# Antibody edits against a Rieske domain

The target is a Rieske domain-containing protein from Alicyclobacillaceae.

Target sequence: MSLVKVASLPALQEQSMQRVRVNDTDVLLLWVNGTVYAVSDTCTHARVSLADGWLEGDILCCPRHGGKFDLKTGKAVAFPAIRSLPKYLVHVDGEDVYVDVE

Starting antibody Fv, numbered sequentially along its heavy (H:) and light (L:) chains, whose prefixes distinguish its residues from the target's: VH: QVHLVQSGSELKKPGASVKVSCKASGYSFTDNEVKWVRQAPGQGLEWMGWIDTVESVPAYAQGFTGRFVFSLDTSVDTAFLEISSLKTEDTGIYYCATDIDIDGDDGDGSGEEREVWGRGTLVTVSS VL: QSVLTQPPSASGTPGQSVNISCSGSSSNIKKYLVYWYQQLPGTAPKLLIYRHNRRPSGVPDRFSGSKSDTSASLAISGLRSEDEADYYCATWDKKEFSDLFGGGTKLTVL

Predicted complex (target, then binder):
Amino acid sequence: MSLVKVASLPALQEQSMQRVRVNDTDVLLLWVNGTVYAVSDTCTHARVSLADGWLEGDILCCPRHGGKFDLKTGKAVAFPAIRSLPKYLVHVDGEDVYVDVE
Amino acid sequence: QVHLVQSGSELKKPGASVKVSCKASGYSFTDNEVKWVRQAPGQGLEWMGWIDTVESVPAYAQGFTGRFVFSLDTSVDTAFLEISSLKTEDTGIYYCATDIDIDGDDGDGSGEEREVWGRGTLVTVSS
Amino acid sequence: QSVLTQPPSASGTPGQSVNISCSGSSSNIKKYLVYWYQQLPGTAPKLLIYRHNRRPSGVPDRFSGSKSDTSASLAISGLRSEDEADYYCATWDKKEFSDLFGGGTKLTVL
Repeated sequence: MSLVKVASLPALQEQSMQRVRVNDTDVLLLWVNGTVYAVSDTCTHARVSLADGWLEGDILCCPRHGGKFDLKTGKAVAFPAIRSLPKYLVHVDGEDVYVDVE
Repeated sequence: QVHLVQSGSELKKPGASVKVSCKASGYSFTDNEVKWVRQAPGQGLEWMGWIDTVESVPAYAQGFTGRFVFSLDTSVDTAFLEISSLKTEDTGIYYCATDIDIDGDDGDGSGEEREVWGRGTLVTVSS
Repeated sequence: QSVLTQPPSASGTPGQSVNISCSGSSSNIKKYLVYWYQQLPGTAPKLLIYRHNRRPSGVPDRFSGSKSDTSASLAISGLRSEDEADYYCATWDKKEFSDLFGGGTKLTVL
């Protein structure tokens, strides 16, 4: 387990989404309904950044081809997305957000 | 280097079939979709659809859901477009293309997009 | 039926600037990434701009892209004779469930 501090919780709460790089992994942090999610920033269909996308509740929408992912499970929920979006472990300590991408 | 090498020109009669190949090299074929684009003589570009190379799941644009079939042979890193029951209006140049992610030095760390296009395959359908 | 509308032609003289517009809708340009392609006569299309305003390596910085609401624009400054080509915008359309290309703009450099 290799937790890395990646963000300020207050800043994430204001922006809703924040792209961060952890080693060689691009991670998208999201604040949704009181929960911090960490997922791969790369759409599993189109290989574009999901940081340019949008949220529909707990659903993350890809800006390239309209693929959608359920943040609670990581599962693709709208074609053309088929493969699950990798999720990462999140730990919040005070105002600090930590992620483990291993 | 990344290349998409397409099969050569085809001259066909109406009612025949054609199979265009698109062989990939220089990248991981199964990490990327293959897109197909048509261009009729003197006309603009027309998106036909794509095929996902991991699950081999095709998606076709409206107007291409009948006589057009996308397929793969991952053992030789090749995508195919098959057109059956050819019509004269199928005459045109058929391109394959793929998106690849090369590096992350475009200034914001999000990675650079590259598109690689085949040179096109001319299909002529004539009585 | 969704359409990306471009002017069918544009022109300028060497050294001038030109803008090529691409008008779409809330089902396409408003939400989805915009791409621009250059097609020189007799060649395959070449990616010129990705994600609205980014250039692949090897594309001169006199090419720039922008997007506002349901429209996108390609700007070419310092026109050169080798810029004479067809230019296409492209984006995803959620209603057609398809990528769309604009109709193309033939740029003439006089």

All structures and outcomes here are computed predictions, with no experimental check.

## The CDR1 loops at H45 and P63

If H:E33D, H:V54E, H:G111P and L:Y32L were made, would you expect a stronger or weaker binder?

Result: Far weaker, by prediction. Originally, H:E33 hydrogen-bonds to H45, H:V54 rests against R83, and L:Y32 covers W54, P63 and G66, while H:G111 makes no stable contact. The variant cannot be placed reliably on the target, so the culprit is unclear.

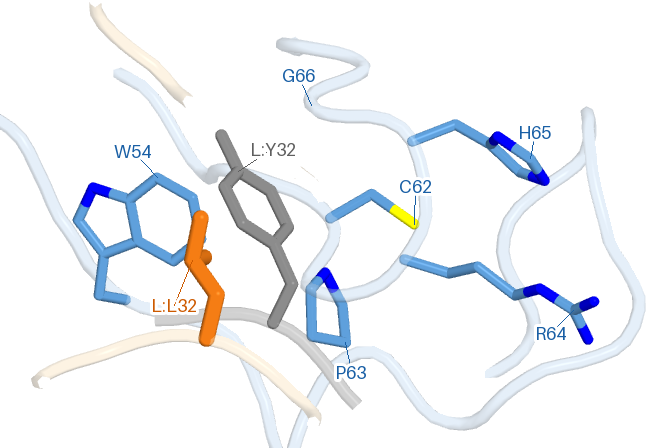
L:Y32L near W54, P63 and G66, with the old side chain gray, the new one orange and target residues blue. In every panel, a dashed line is a polar contact in that particular model; some don't hold up in repeat predictions, and the text doesn't count them.

Does the H:N32Y, H:E33Y, H:S110H and L:Y32F variant gain or lose predicted affinity?

Result: It gains predicted affinity and becomes the best design so far. H:Y32 leans on R47, which asparagine only grazed. H:Y33 trades a hydrogen bond to H45 for packing against H45, A46 and H65. H:H110 lies against R19 and hydrogen-bonds to S49, while L:F32 keeps W54 and P63. Salt bridges also appear from H:D99 to R64 and H:D101 to R47. The added rings plausibly bury more surface, though no single edit can claim the gain.

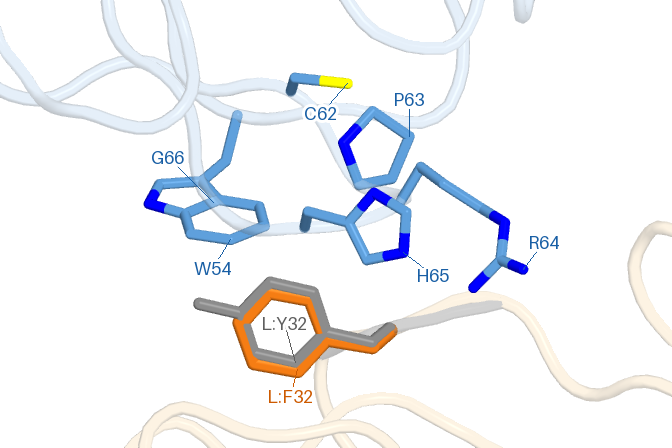
L:Y32F beside the target's W54, P63 and G66.

## The R19 strand, D52 and R64

How do H:G109H, L:Y35W and L:D99E look for predicted binding?

Result: Unremarkable, with predicted binding about unchanged, and the edits are not kept. In CDR-H3, H:H109 touches R21 in place of glycine's backbone hydrogen bond to R19. L:W35 still meets R64 but loses tyrosine's hydrogen bond. L:E99 keeps the R64 salt bridge and drops the bond to H65. With H:E115 also pairing with R64, gains and losses may cancel.

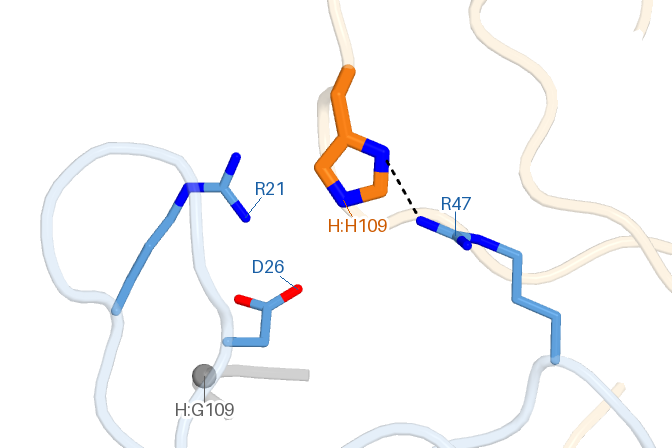
H:G109H near R21, D26 and R47, with the old binder overlaid on the new pose.

Would L:R51F make a stronger or weaker predicted binder?

Result: Much weaker in the model. L:R51, in CDR-L2, forms a salt bridge with the target's D52. Phenylalanine offers that carboxylate neither charge nor hydrogen bonds, and no dependable pose emerges. This lone edit suggests the pair is an anchor.

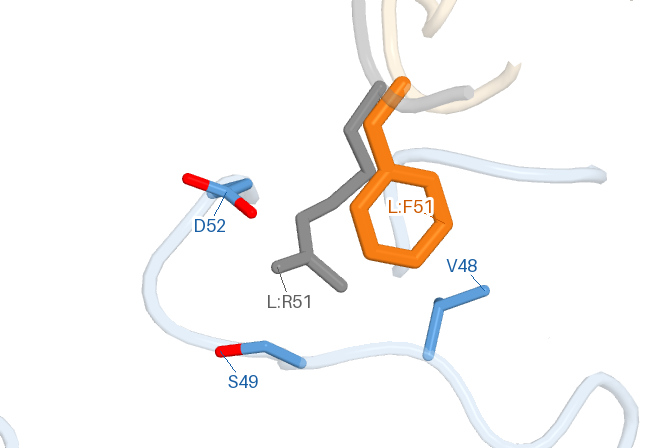
L:R51F near the target's V48, S49 and D52.

## The H45 loop and its neighbors

Do H:Y32E, H:Y33N and H:D108E raise or lower predicted affinity?

Result: Predicted affinity falls. H:E32 hardly reaches R47 despite its complementary charge, and the H:D101 salt bridge to R47 disappears. H:N33 hydrogen-bonds to H45 but gives up the tyrosine's broad packing. H:E108 loses a backbone bond to R19. Polar contacts may be a poor substitute for rings here.

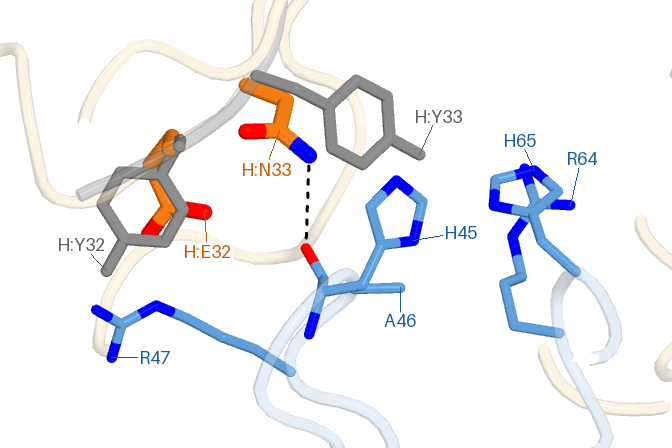
H:Y33N and H:Y32E beside H45, A46, R47 and H65.

What is the modelled outlook for H:W50L, H:D108E and L:K31I?

Result: Poor; modelled binding deteriorates. H:W50, in CDR-H2, spans H45, F79 and P80, whereas the smaller leucine only brushes H45. H:E108 again lacks the R19 bond, and L:I31 makes little of the contact lysine had with W54. All three loosen contacts, so blame may be shared.

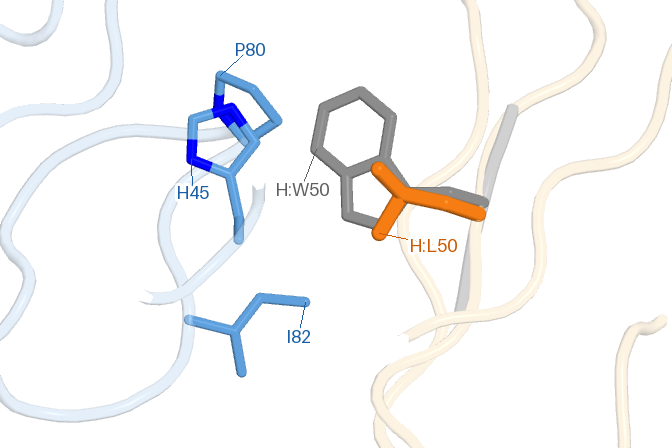
H:W50L near H45, P80 and I82, with the old binder superimposed on the new pose.

With H:Y32I, H:V54L and L:F32Y, would you expect stronger or weaker binding?

Result: Weaker, the model predicts. H:L54 still meets R83, and L:Y32 still meets W54 and P63. H:I32, however, lets go of R47. H:Y33 also loses A46, and H:D31 replaces H:D101 as R47's salt-bridge partner. Losing the H:Y32 ring is the likeliest cause, although it is not isolated.

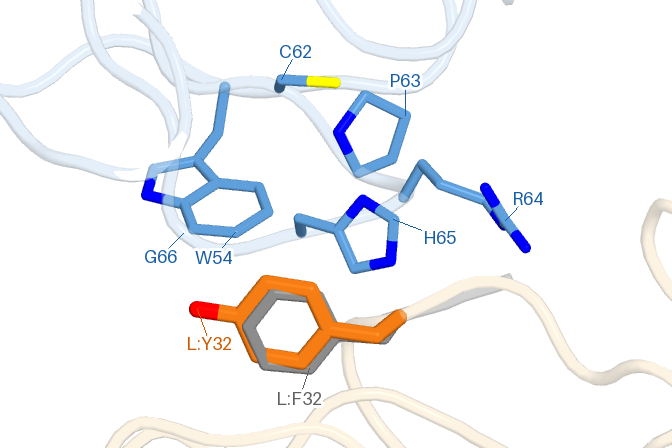
L:F32Y alongside W54, P63 and G66.

## The light chain at H65 and F79

Does the H:Y33P, H:G111Y and L:W92E variant gain or lose predicted affinity?

Result: It loses a great deal of predicted affinity. H:Y33 and L:W92 both press against H65, and the tryptophan also hydrogen-bonds to its backbone. H:G111 only skims R19. The variant has no trustworthy pose, perhaps because both rings around H65 vanish together.

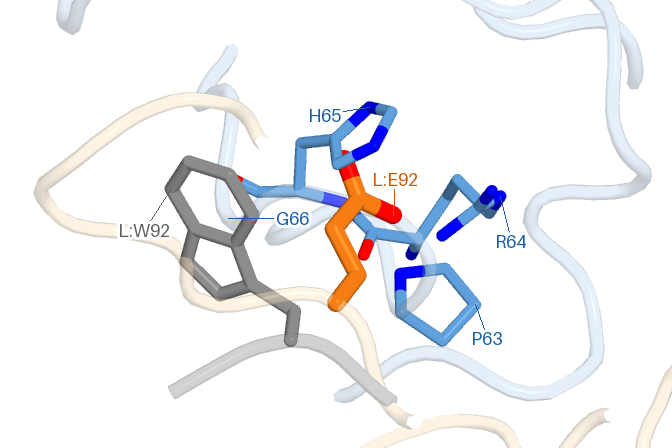
L:W92E near R64 and H65, with the variant placed on the earlier design's pose.

How does L:F97S look for predicted binding?

Result: Unfavorable; predicted binding declines. L:F97, in CDR-L3, sits against F79 and P80, a nonpolar patch that suits an aromatic ring. Small, polar serine makes no lasting contact, probably leaving the patch less covered. The L:Y35 hydrogen bond to R64 goes too.

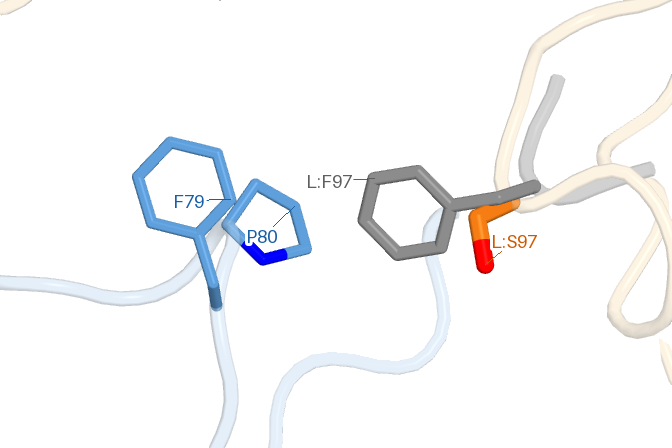
L:F97S next to F79 and P80.

Would H:D108Y, H:E115Q, L:F32Y and L:L33S give a stronger or weaker predicted binder?

Result: A far weaker one, as computed. Beforehand, H:D108 bonds to R19 through backbone, H:E115 grazes R64, and L:F32 lies on W54 and P63. L:L33 nestles among V48, P63 and R64 and shares a backbone hydrogen bond with P63. Serine would fill that space poorly, but the variant's placement is too uncertain to confirm a cause.

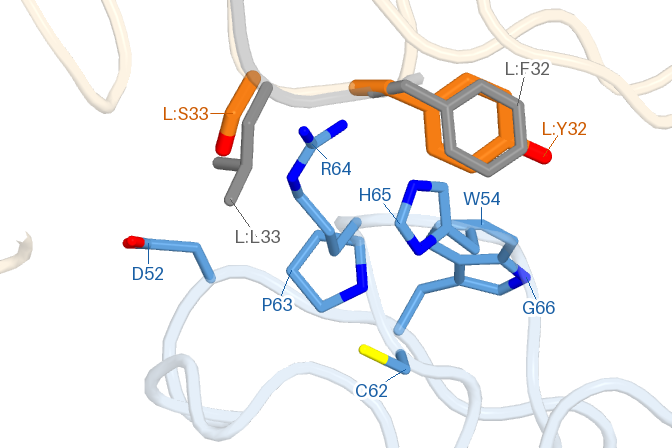
L:F32Y and L:L33S near W54, P63 and R64, with the variant overlaid on the earlier design's pose.

## Around R64, H45 and R19

Does L:D99Q gain or lose predicted affinity?

Result: It loses predicted affinity. Aspartate forms a salt bridge with R64 and a hydrogen bond with H65, while neutral glutamine scarcely meets R64. H:E115 picks up a salt bridge to that arginine, apparently without making up the loss.

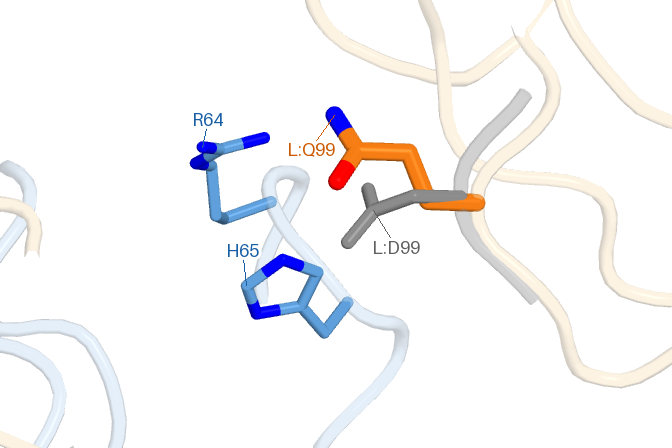
L:D99Q beside R64 and H65.

How do H:Y33E, H:V54I, H:D101E and H:H110L look in the model?

Result: Poor, with weaker predicted binding. H:E33 returns to hydrogen bonding with H45, sacrificing the ring's packing. H:E101 leaves R47 and ends up near D26, where like charges should repel. H:L110 keeps R19 but loses S49, while H:I54 preserves the R83 contact. Several of these changes could contribute.

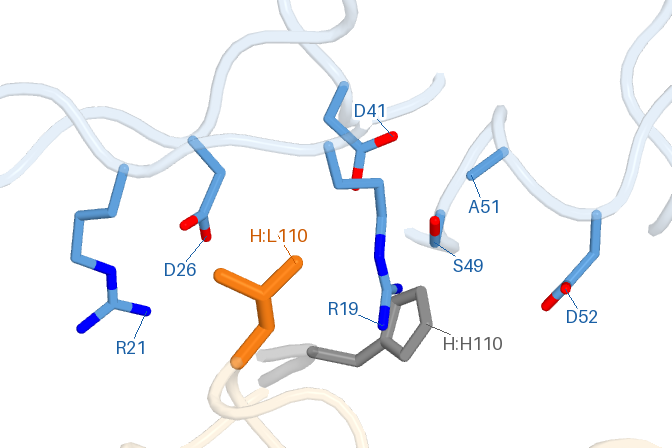
H:H110L near R19, S49 and D52.

If H:Y33H, H:K35I, H:E55L and H:V57Y were made, would you expect stronger or weaker binding?

Result: Weaker, by prediction. H:H33 touches A46 and hydrogen-bonds to the H45 backbone, but no longer reaches H65. H:I35 removes a positive charge near R64 without adding a contact. H:L55 keeps I82, and H:Y57 keeps F79 and I82. Any relief of repulsion seems outweighed, possibly by the smaller ring at H:33.

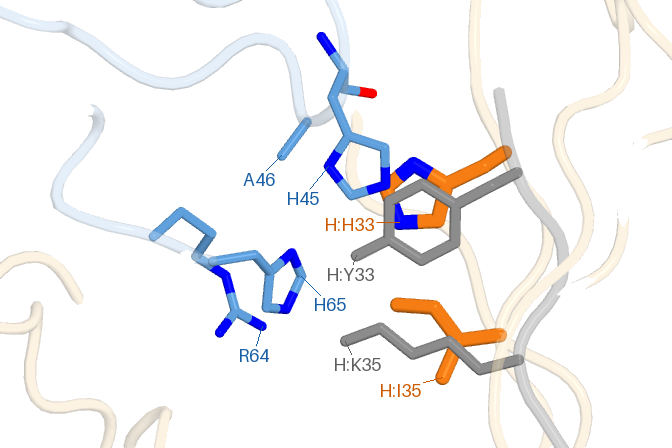
H:Y33H and H:K35I near H45, A46, R64 and H65.

Does L:D99E alone raise or lower predicted affinity?

Result: Predicted affinity rises, and this becomes the best design so far. Glutamate keeps the R64 salt bridge while giving up the H65 hydrogen bond. H:E115 joins in on R64, and H:E113 meets V48. Glutamine also recruited H:E115 yet fared worse, so the negative charge at L:99 probably matters, with the longer side chain perhaps fitting better. Its earlier companions, H:G109H and L:Y35W, apparently masked the benefit.

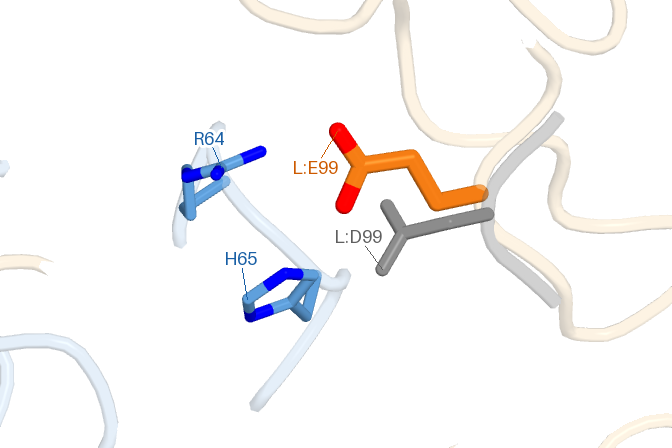
L:D99E next to R64 and H65.

## The P63 patch, D26 and R47

What is the modelled outlook for L:L33A?

Result: Unfavorable; modelled binding worsens. Alanine retains the backbone hydrogen bond and contact with P63, but loses leucine's reach to V48, D52 and R64. L:Y35 also loses its R64 hydrogen bond. The backbone bond evidently needs side-chain bulk beside it.

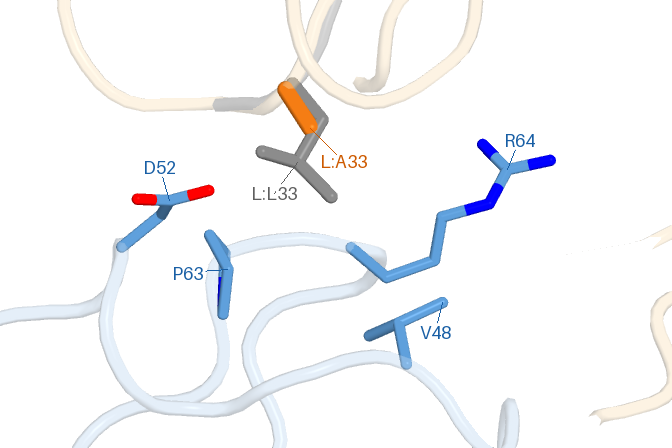
L:L33A among V48, D52, P63 and R64.

Would H:T30N, H:I102S and H:D105R make a stronger or weaker predicted binder?

Result: Stronger in the model, making this the best design so far. None of the original residues holds a stable contact. H:N30 still has none, and H:S102 just grazes R47. H:R105 forms a salt bridge with D26, despite sitting near the positive R19 and R21. Elsewhere, H:Y32 extends over T44 and H45 and H:D31 gains a backbone bond to R83, while the H:D99–R64 and H:D101–R47 salt bridges are lost. The D26 pairing is a plausible contributor, but is never tested alone.

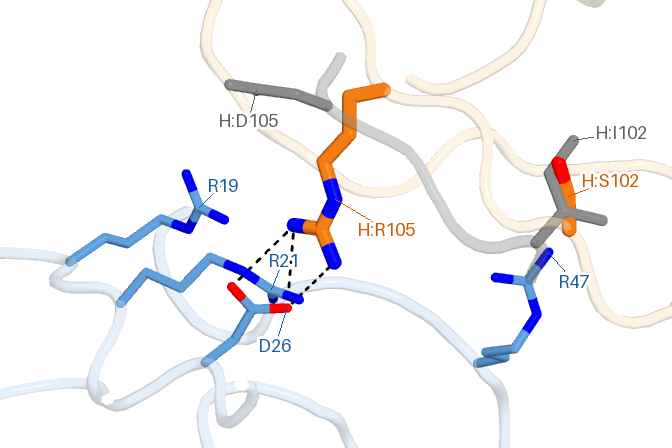
H:D105R and H:I102S near R19, R21, D26 and R47.

Does the H:Y32M, L:F32L, L:L33A and L:F97W variant gain or lose predicted affinity?

Result: It loses predicted affinity by a wide margin. H:M32 preserves tyrosine's contacts from T44 to R47, but the light chain's grip shrinks. L:L32 loses G66, L:A33 keeps only P63, and L:W97 holds F79 without P80. New salt bridges to R47 do not rescue it. L:L33A already hurt alone, and the others may compound it.

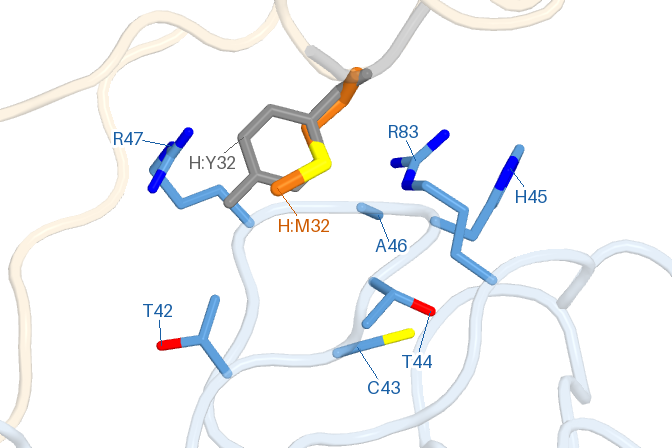
H:Y32M against T44, H45, A46 and R47.

## What this target wants

The best design overall carries H:T30N, H:N32Y, H:E33Y, H:I102S, H:D105R, H:S110H, L:Y32F and L:D99E. It is predicted to bind far better than the start, with a confidently modelled interface.

Final sequences: VH: QVHLVQSGSELKKPGASVKVSCKASGYSFNDYYVKWVRQAPGQGLEWMGWIDTVESVPAYAQGFTGRFVFSLDTSVDTAFLEISSLKTEDTGIYYCATDIDSDGRDGDGHGEEREVWGRGTLVTVSS VL: QSVLTQPPSASGTPGQSVNISCSGSSSNIKKFLVYWYQQLPGTAPKLLIYRHNRRPSGVPDRFSGSKSDTSASLAISGLRSEDEADYYCATWDKKEFSELFGGGTKLTVL

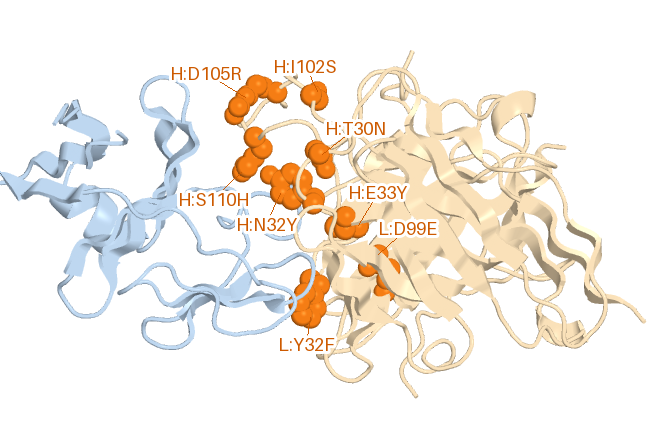
The final complex, with the target pale blue, the binder pale orange and side chains that differ from the start as orange spheres.

The predictions favor broad, largely aromatic packing over the target's loops. Single edits support leucine at L:33, between V48, P63 and R64, and phenylalanine at L:97, on F79 and P80. Grouped edits suggest keeping H:Y32 and H:Y33 along the H45 loop, H:W50 and L:W92 around H65, and a ring at L:32 against W54 and P63.

They also favor specific charge pairs: arginine at L:51 for the target's D52, and an acid at L:99, preferably glutamate, for R64. Less directly supported are H:R105 with D26 and H:D52 with R83.

The changes to avoid, by these predictions, are neutralizing L:51 or L:99, shrinking L:33 or L:97, and trading the rings near H45 and H65 for smaller polar groups.